Scientist: The target is a carrier domain-containing protein from Bradyrhizobium: MPPNTGQTLALVYGCLDEINDLRPPEEAIEKRPDVLLVGEGGSLDSLALTMLILNLERQASKMSGKEISLLDGRELEDNLARFATPAALAELVDEAVGA

The starting nanobody is: QVQLVESGGGLAKPGGSLRLSCVATGTTFRLILPGWYRQAPGKDRELVAEINIIGLTKYADSVKGRFTISRDDAKNAVYLQMSDLKSEDTAVYYCNIIFARKTLDTIEVYDYWGQGTRVTVSS

The two are predicted to dock like this:
Amino acid sequence: MPPNTGQTLALVYGCLDEINDLRPPEEAIEKRPDVLLVGEGGSLDSLALTMLILNLERQASKMSGKEISLLDGRELEDNLARFATPAALAELVDEAVGA
Amino acid sequence: QVQLVESGGGLAKPGGSLRLSCVATGTTFRLILPGWYRQAPGKDRELVAEINIIGLTKYADSVKGRFTISRDDAKNAVYLQMSDLKSEDTAVYYCNIIFARKTLDTIEVYDYWGQGTRVTVSS
């Protein structure tokens, strides 16, 4: 298993668990690589997205020993792709950690 | 202490333009969810526009296509470009910014409002 696929995706799922703890069970976000998080039909509102991003940054920083930022000056279309699903987020985290 | 400094309001004619600015000072926190709200006399405060941490925008139906929200994170600023102004846009406009601060154990979220800037559109 590639290190970024399994380990980083599990990190993303852990952050989703924290969000789900604050939701009714019927509104829980499925922990699947392709579930839509943002954009049309996405399951995160803006505050939940913010909490996910900031928690991912905290956890990635702990894991890597670096200060990790997932937010940059990317164009909206790039951000929609990178934040759209847990798989895309895991990839973004791996890139930020590898940099 | 965080301060939101609003500017850019005033008097405009129908069809005119104004640009509102809101600059946050006194903080190293990130701008998480900046937005603009407005309140016309005798009405409830309503969302005009917001722009989230990844740049997604939301607009009230009444302003779509005429107003544009933007953010400049380097300046801790949020802007509202208002074009094709109409008399029904007359209101006090409020900047609202949600900030976040990360600690070792948690994320703290703070909600701040500006004092408001008056926009009047009349012939």
């Amino acid at each position: 298993m590639p290190p970024n696929t399994g380990q980083t995706l599990a990190l993303v799922y852990g952050c989703l668990d924290e969000i789900n703890d604050l939701r009714p069970p019927e509104e829980a976000i499925e922990k699947r690589p392709d579930v839509l998080l943002v954009g049309e039909g996405g399951s995160l509102d803006s505050l939940a997205l913010t909490m996910l991003i900031l928690n991912l940054e905290r956890q990635a920083s702990k894991m890597s020993g670096k200060e990790i930022s997932l937010l940059d000056g990317r164009e909206l279309e790039d951000n929609l792709a990178r934040f759209a699903t847990p798989a895309a987020l895991a990839e973004l985290v791996d890139e930020a950690v590898g940099a | 202490q965080v301060q939101l400094v609003e500017s850019g309001g005033g008097l405009a004619k129908p069809g005119g333009s104004l640009r509102l600015s809101c600059v946050a000072t006194g903080t190293t926190f990130r701008l998480i969810l900046p937005g603009w709200y407005r309140q016309a006399p005798g009405k409830d405060r309503e969302l005009v526009a917001e722009i989230n941490i990844i740049g997604l925008t939301k607009y009230a139906d009444s302003v779509k296509g005429r107003f544009t929200i933007s953010r400049d994170d380097a300046k801790n600023a949020v802007y509202l470009q208002m074009s094709d102004l109409k008399s029904e846009d007359t209101a006090v406009y409020y900047c609202n910014i949600i900030f976040a601060r990360k600690t070792l154990d948690t994320i703290e979220v703070y909600d701040y409002w500006g004092q408001g800037t008056r926009v009047t559109v009349s012939s």

Where do they meet, numbering each chain sequentially?

Colleague: On a mostly helical target surface, where hydrophobic L49, M51, L54 and F83 mix with polar S46, T50, E57 and R58. All three binder CDR loops contribute. Every structure and outcome here comes from prediction, not measurement.

Scientist: Take the first trial, R30N+G55R. Is it predicted to help, hurt or be neutral?

Colleague: Neutral, so the start remains the running best. In CDR1, N30 gives up arginine's salt bridge to target E57, while R55 in CDR2 packs against target L76. The loss and gain may cancel.

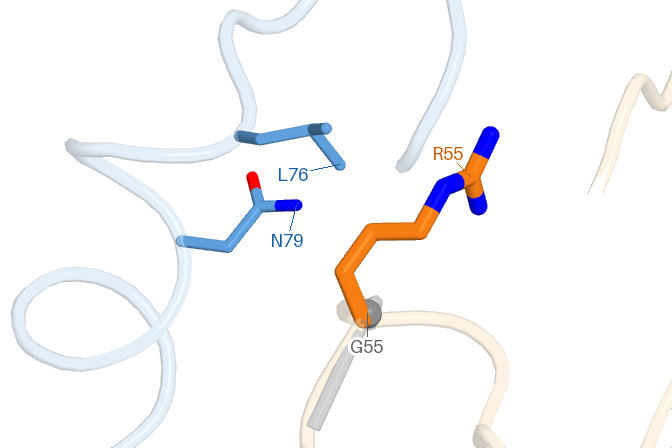
G55R near target L76 and N79, with old side chains gray, new ones orange and target residues blue. The close-ups each come from a single predicted structure, whose polar contacts are dashed; the text follows the consensus of the predictions, so the two can differ.

Scientist: Which way does predicted binding move with I32V+K102T?

Colleague: Upward, making this the running best. V32 still rests on target T50. In CDR3, T102 trades lysine's contacts with target L54 and E57 for packing on R58, and binder L104 gains a backbone hydrogen bond to target K62. Removing a positive charge near R58 may help, though neither substitution is isolated.

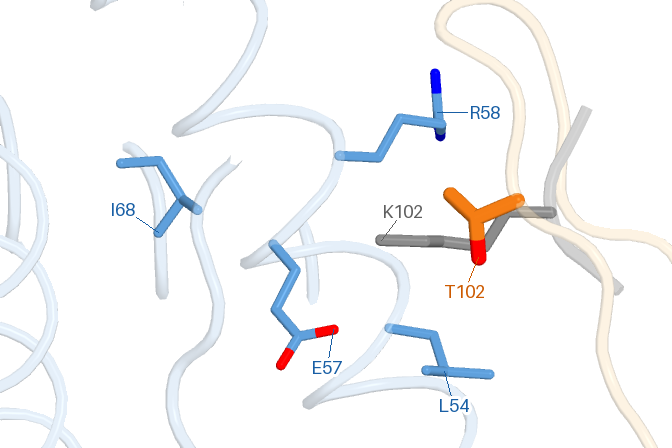
K102T with target L54, E57 and R58.

Scientist: Is L33P+E50Y+T106V predicted to be better, worse or the same?

Colleague: Far worse, with no reliable pose. Binder L33 previously packed against target S46, and binder E50 hydrogen-bonded to it. Proline constrains the backbone and tyrosine removes the carboxylate, so that anchor may be disrupted.

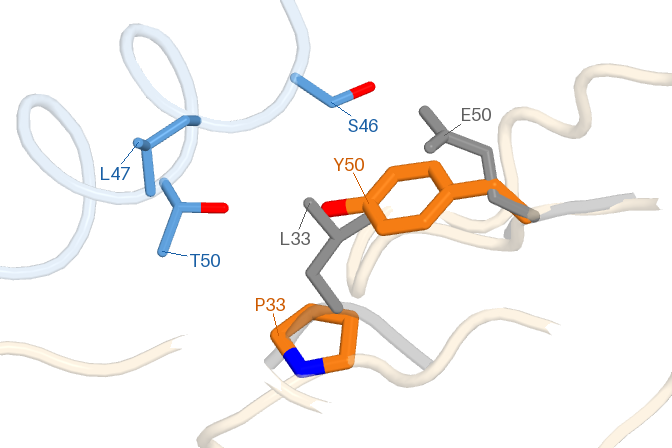
E50Y and L33P overlaid on the earlier pose, near target S46, L47 and T50.

Scientist: Would L56G+T102Y be a stronger or weaker binder?

Colleague: Weaker, by prediction. Glycine strips away CDR2's hydrophobic contact with target L76 and L80. Y102 adds target L54 to its R58 contact, but the backbone bond to K62 disappears.

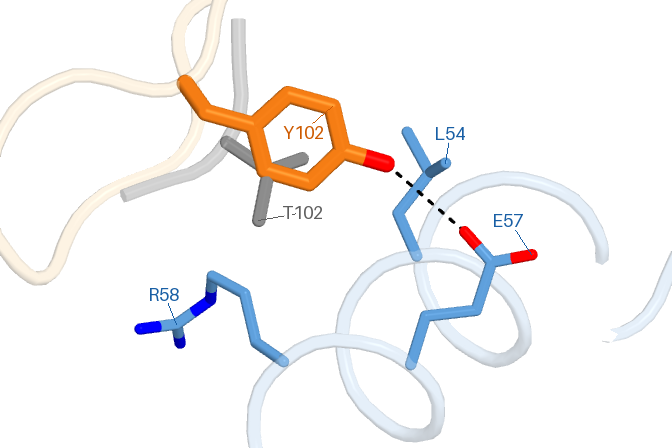
T102Y with target L54, E57 and R58.

Scientist: How do the predictions rate L33Y+T102S+L104Y?

Colleague: Neutral, so it isn't kept. Y33 reaches target L47 as well as S46, but S102 only grazes R58, Y104 loses the backbone bond to R58, and binder E50 lets go of S46. The added packing may offset those losses.

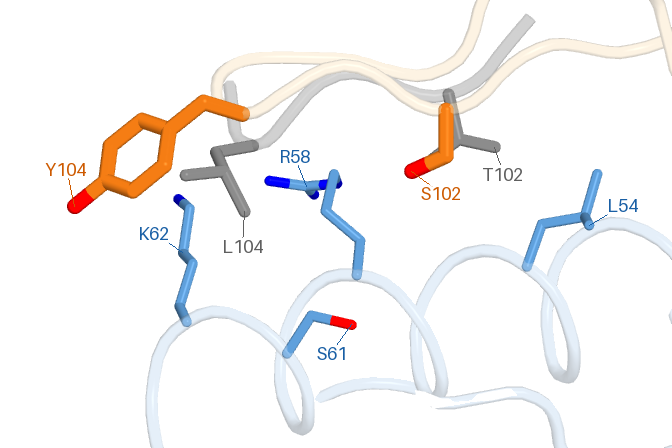
L104Y and T102S with target L54, R58, S61 and K62.

Scientist: What direction does T106S+I107V take?

Colleague: Predicted binding improves, and this becomes the running best. Each CDR3 residue sheds one carbon. S106 still skims target R58, and V107 still covers M51, L54 and N55. The backbone bond to K62 is lost, so the contacts don't explain the gain.

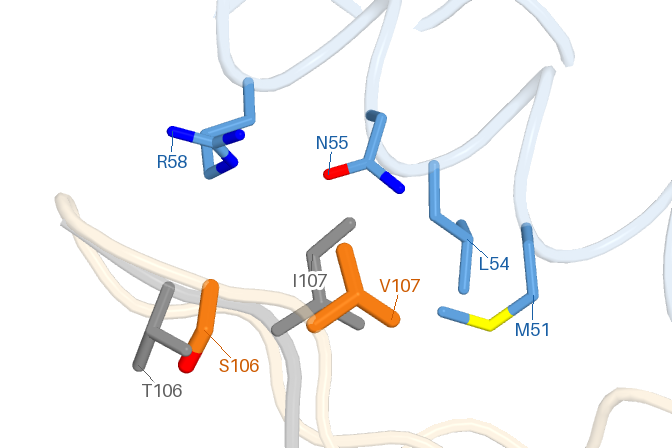
I107V and T106S with target M51, L54, N55 and R58.

Scientist: How does L33T+I54V compare with the running best?

Colleague: It is predicted to be far worse, and the pose shifts. T33 only brushes target S46 and T50, and binder V32 leaves T50. In CDR2, V54 adds target L80 but loses the backbone bond to N79. Shortening both side chains may unseat the loops.

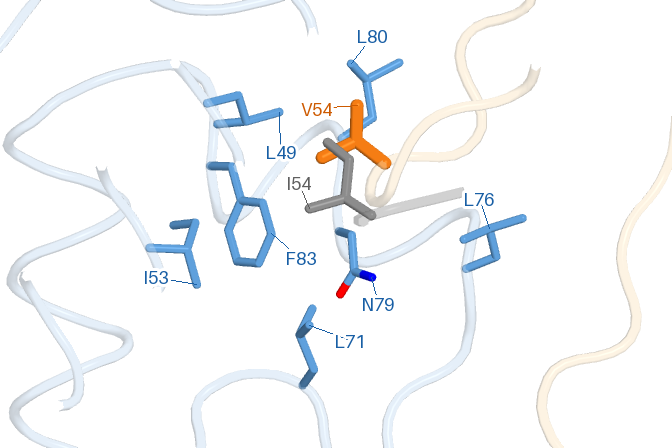
I54V with target L49, N79, L80 and F83.

Scientist: Is R30N+I54F expected to bind more strongly or more weakly?

Colleague: Much more weakly. N30 abandons target L54 and E57. F54 touches more hydrophobic target residues, including V38 and L76, but loses the N79 backbone bond. Since R30N was tolerated earlier, the bulky ring is the likelier culprit, though the background differs.

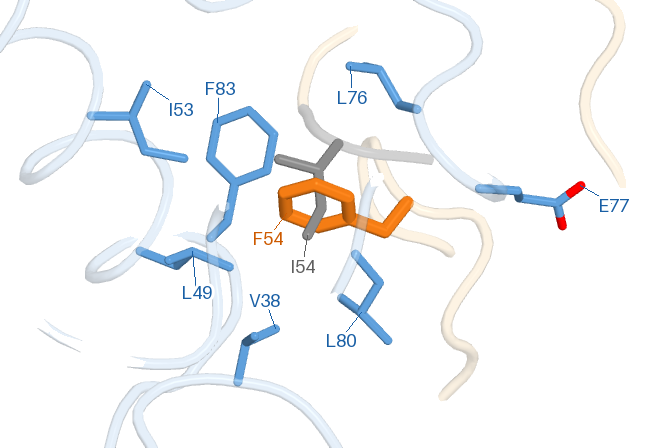
I54F with target V38, L49, L76 and F83.

Scientist: Does R30Y+S106V help, hurt or do neither?

Colleague: It hurts predicted binding. Uncharged Y30 cannot form the salt bridge to target E57 and merely grazes L71, while V106 drifts from R58. Binder I53 also loses target L54.

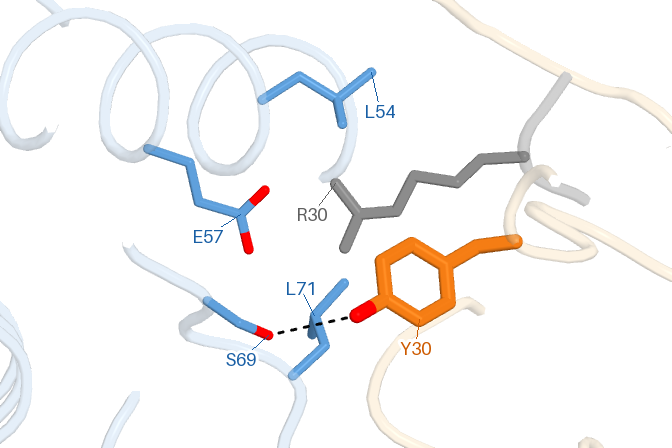
R30Y with target L54, E57 and L71.

Scientist: Where does I53Y+T102M send predicted binding?

Colleague: Sharply downward. In CDR2, Y53 retains target T50, L54 and L71 and adds the target's own I53. M102 adds target L54, while binder V107 loses N55. Two larger side chains may crowd the helix despite touching more of it.

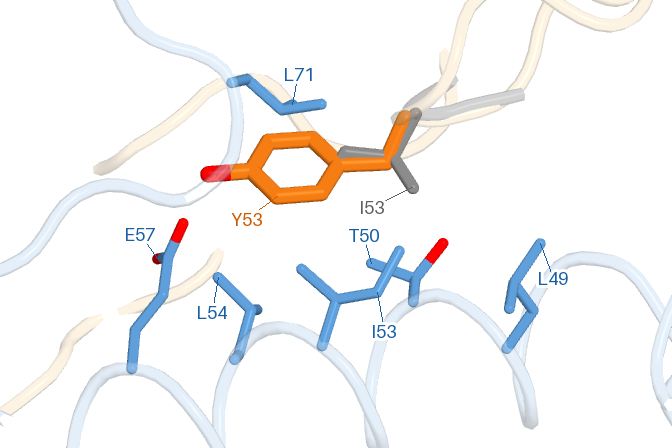
I53Y with target T50, I53, L54 and L71.

Scientist: Is R30Y+L33F+S106E better, worse or unchanged?

Colleague: Far worse in the prediction. Y30 again forfeits the bridge to target E57. F33 stays on target S46, and E106 forms no salt bridge with nearby R58. The contacts don't explain so large a drop.

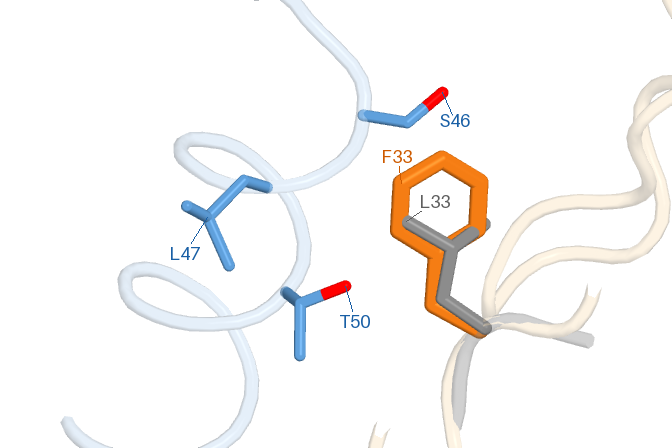
L33F with target S46, L47 and T50.

Scientist: Does L56W+L104D make a stronger binder or a weaker one?

Colleague: A weaker one is predicted. D104 keeps the backbone bond to target R58. W56 holds target L80 and reaches G39, but binder N52 loses its packing on S46 and binder I54 leaves N79. Tryptophan may displace its CDR2 neighbours.

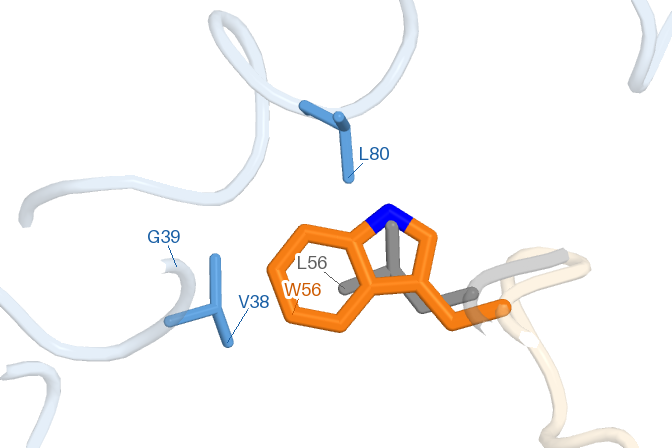
L56W with target V38, G39 and L80.

Scientist: How would you rate I98R+S106R?

Colleague: It is predicted to hurt. In CDR3, R98 loses a faint contact with target L47, and R106 puts positive charge beside target R58, possibly causing repulsion. Binder E50 also loses its bond to S46.

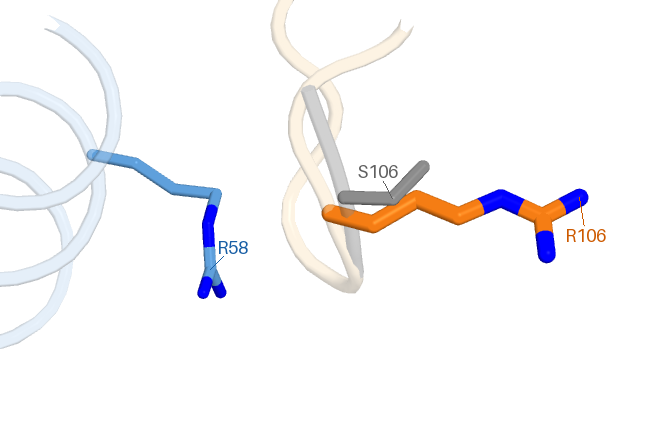
S106R with target R58.

Scientist: Does R30F+T103D move binding up or down?

Colleague: Down, as modelled. F30 preserves packing on target L54 but cannot pair with E57, suggesting that packing alone doesn't replace arginine. D103 loses threonine's light touch on target R58, and binder I53 leaves target L54.

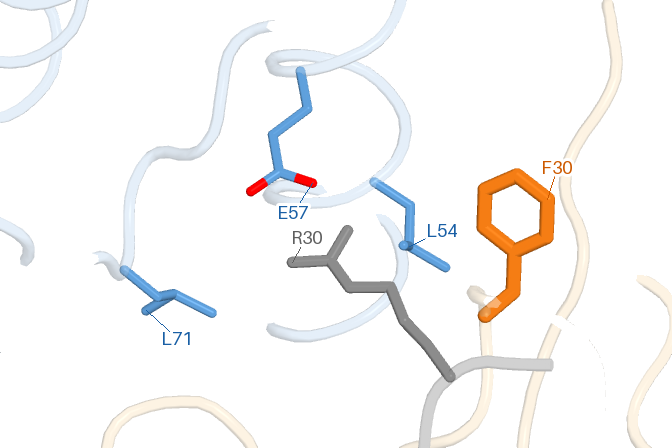
R30F with target L54, E57 and L71.

Scientist: Is I54V+D105W better than the running best, worse or level?

Colleague: Worse, computationally. W105 only skims target R58, as aspartate did. V54 again gains target L80 and loses the N79 backbone bond. Two setbacks with valine suggest isoleucine fits better, although both involve another substitution.

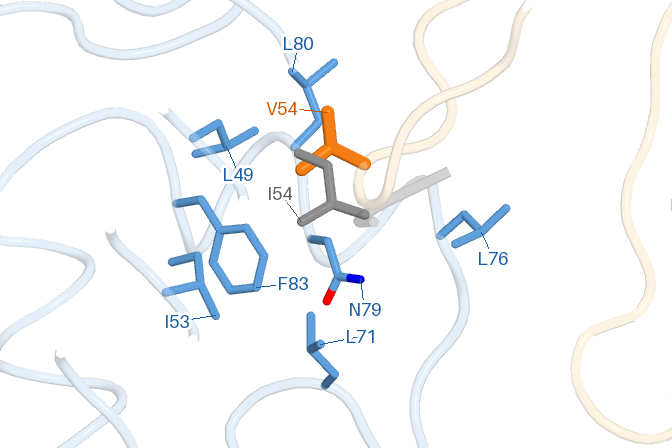
I54V with target L49, N79, L80 and F83.

Scientist: Should L33S+I53T bind more tightly or more loosely?

Colleague: More loosely, the prediction says. Both new hydroxyls hydrogen-bond to target T50, but T53 loses target L54 and L71, S33 leaves S46, and binder V32 leaves T50. Polar bonds seem a poor exchange for hydrophobic cover here.

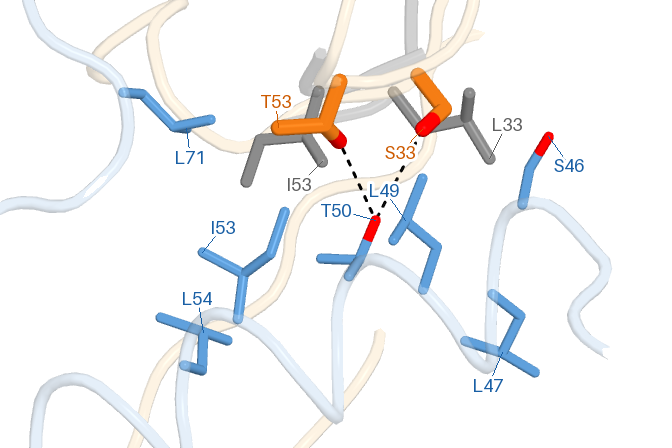
I53T and L33S with target S46, T50, L54 and L71.

Scientist: Is T57K+L104F+D105N helpful, harmful or neutral?

Colleague: Helpful for predicted binding, and it becomes the running best. F104 keeps the backbone bond to target R58 and lies against K62, whose long side chain can support a ring. N105 adds another backbone bond to R58. K57 in CDR2 just reaches target E77, and binder I53 gains target L49 and I53. Credit can't be divided among the three.

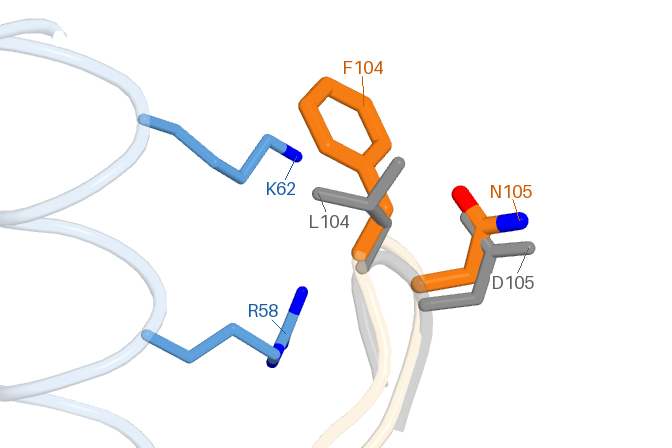
L104F and D105N with target R58 and K62.

Scientist: Which direction does binding go with I53V+K57Y+I98V?

Colleague: Downward in the prediction. Y57 swaps a glancing contact with target E77 for packing on L76, and V98 still grazes L47. V53 loses target L54 and L71, just as threonine did, so it is probably too short.

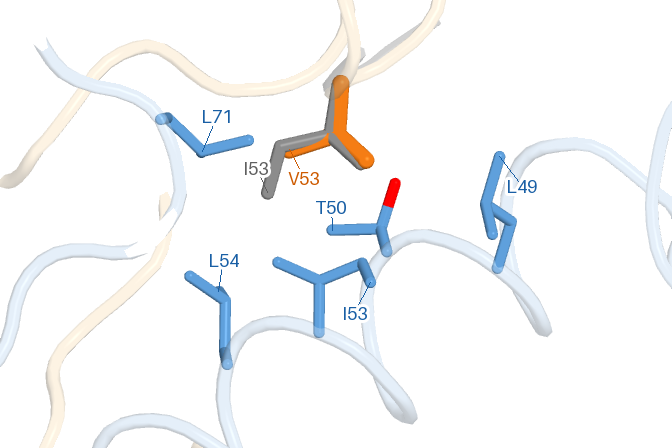
I53V with target L49, T50, L54 and L71.

Scientist: Which design comes out best overall?

Colleague: The one carrying I32V+T57K+K102T+L104F+D105N+T106S+I107V, predicted to bind far better than the start, with a confidently modelled interface: QVQLVESGGGLAKPGGSLRLSCVATGTTFRLVLPGWYRQAPGKDRELVAEINIIGLKKYADSVKGRFTISRDDAKNAVYLQMSDLKSEDTAVYYCNIIFARTTFNSVEVYDYWGQGTRVTVSS

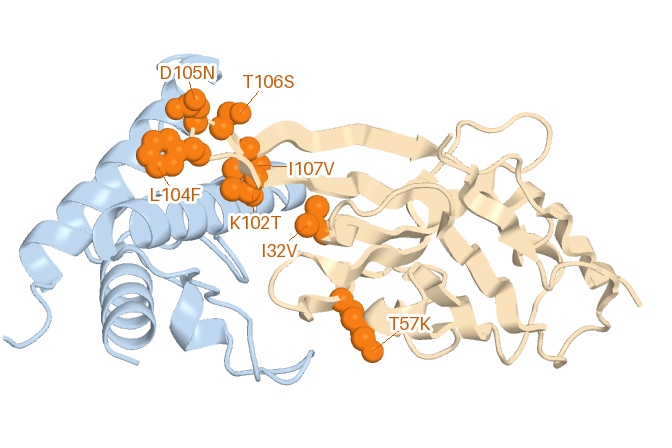
The final complex, with the target pale blue, the binder pale orange and side chains changed from the start as orange spheres.

Scientist: So what does this target want from a binder?

Colleague: The predictions favor medium-sized aliphatic side chains in CDR2: binder I53 across target L49, T50, L54 and L71, binder I54 on L49 and F83, and binder L56 on L80. Variants with smaller or aromatic residues there all fare worse. Around that core, they favor binder R30 paired with target E57, V32 on T50, and L33 and E50 at S46.

In CDR3, they favor compact T102, S106 and V107, with V107 covering target M51, L54 and N55. Binder F104 and N105 hold target R58 through backbone bonds, with the ring against K62. Since substitutions come in groups, these preferences are inferences, but the predictions argue against proline or small polar residues at binder position 33, charge at 106, and bulk that adds contacts while disturbing its neighbours.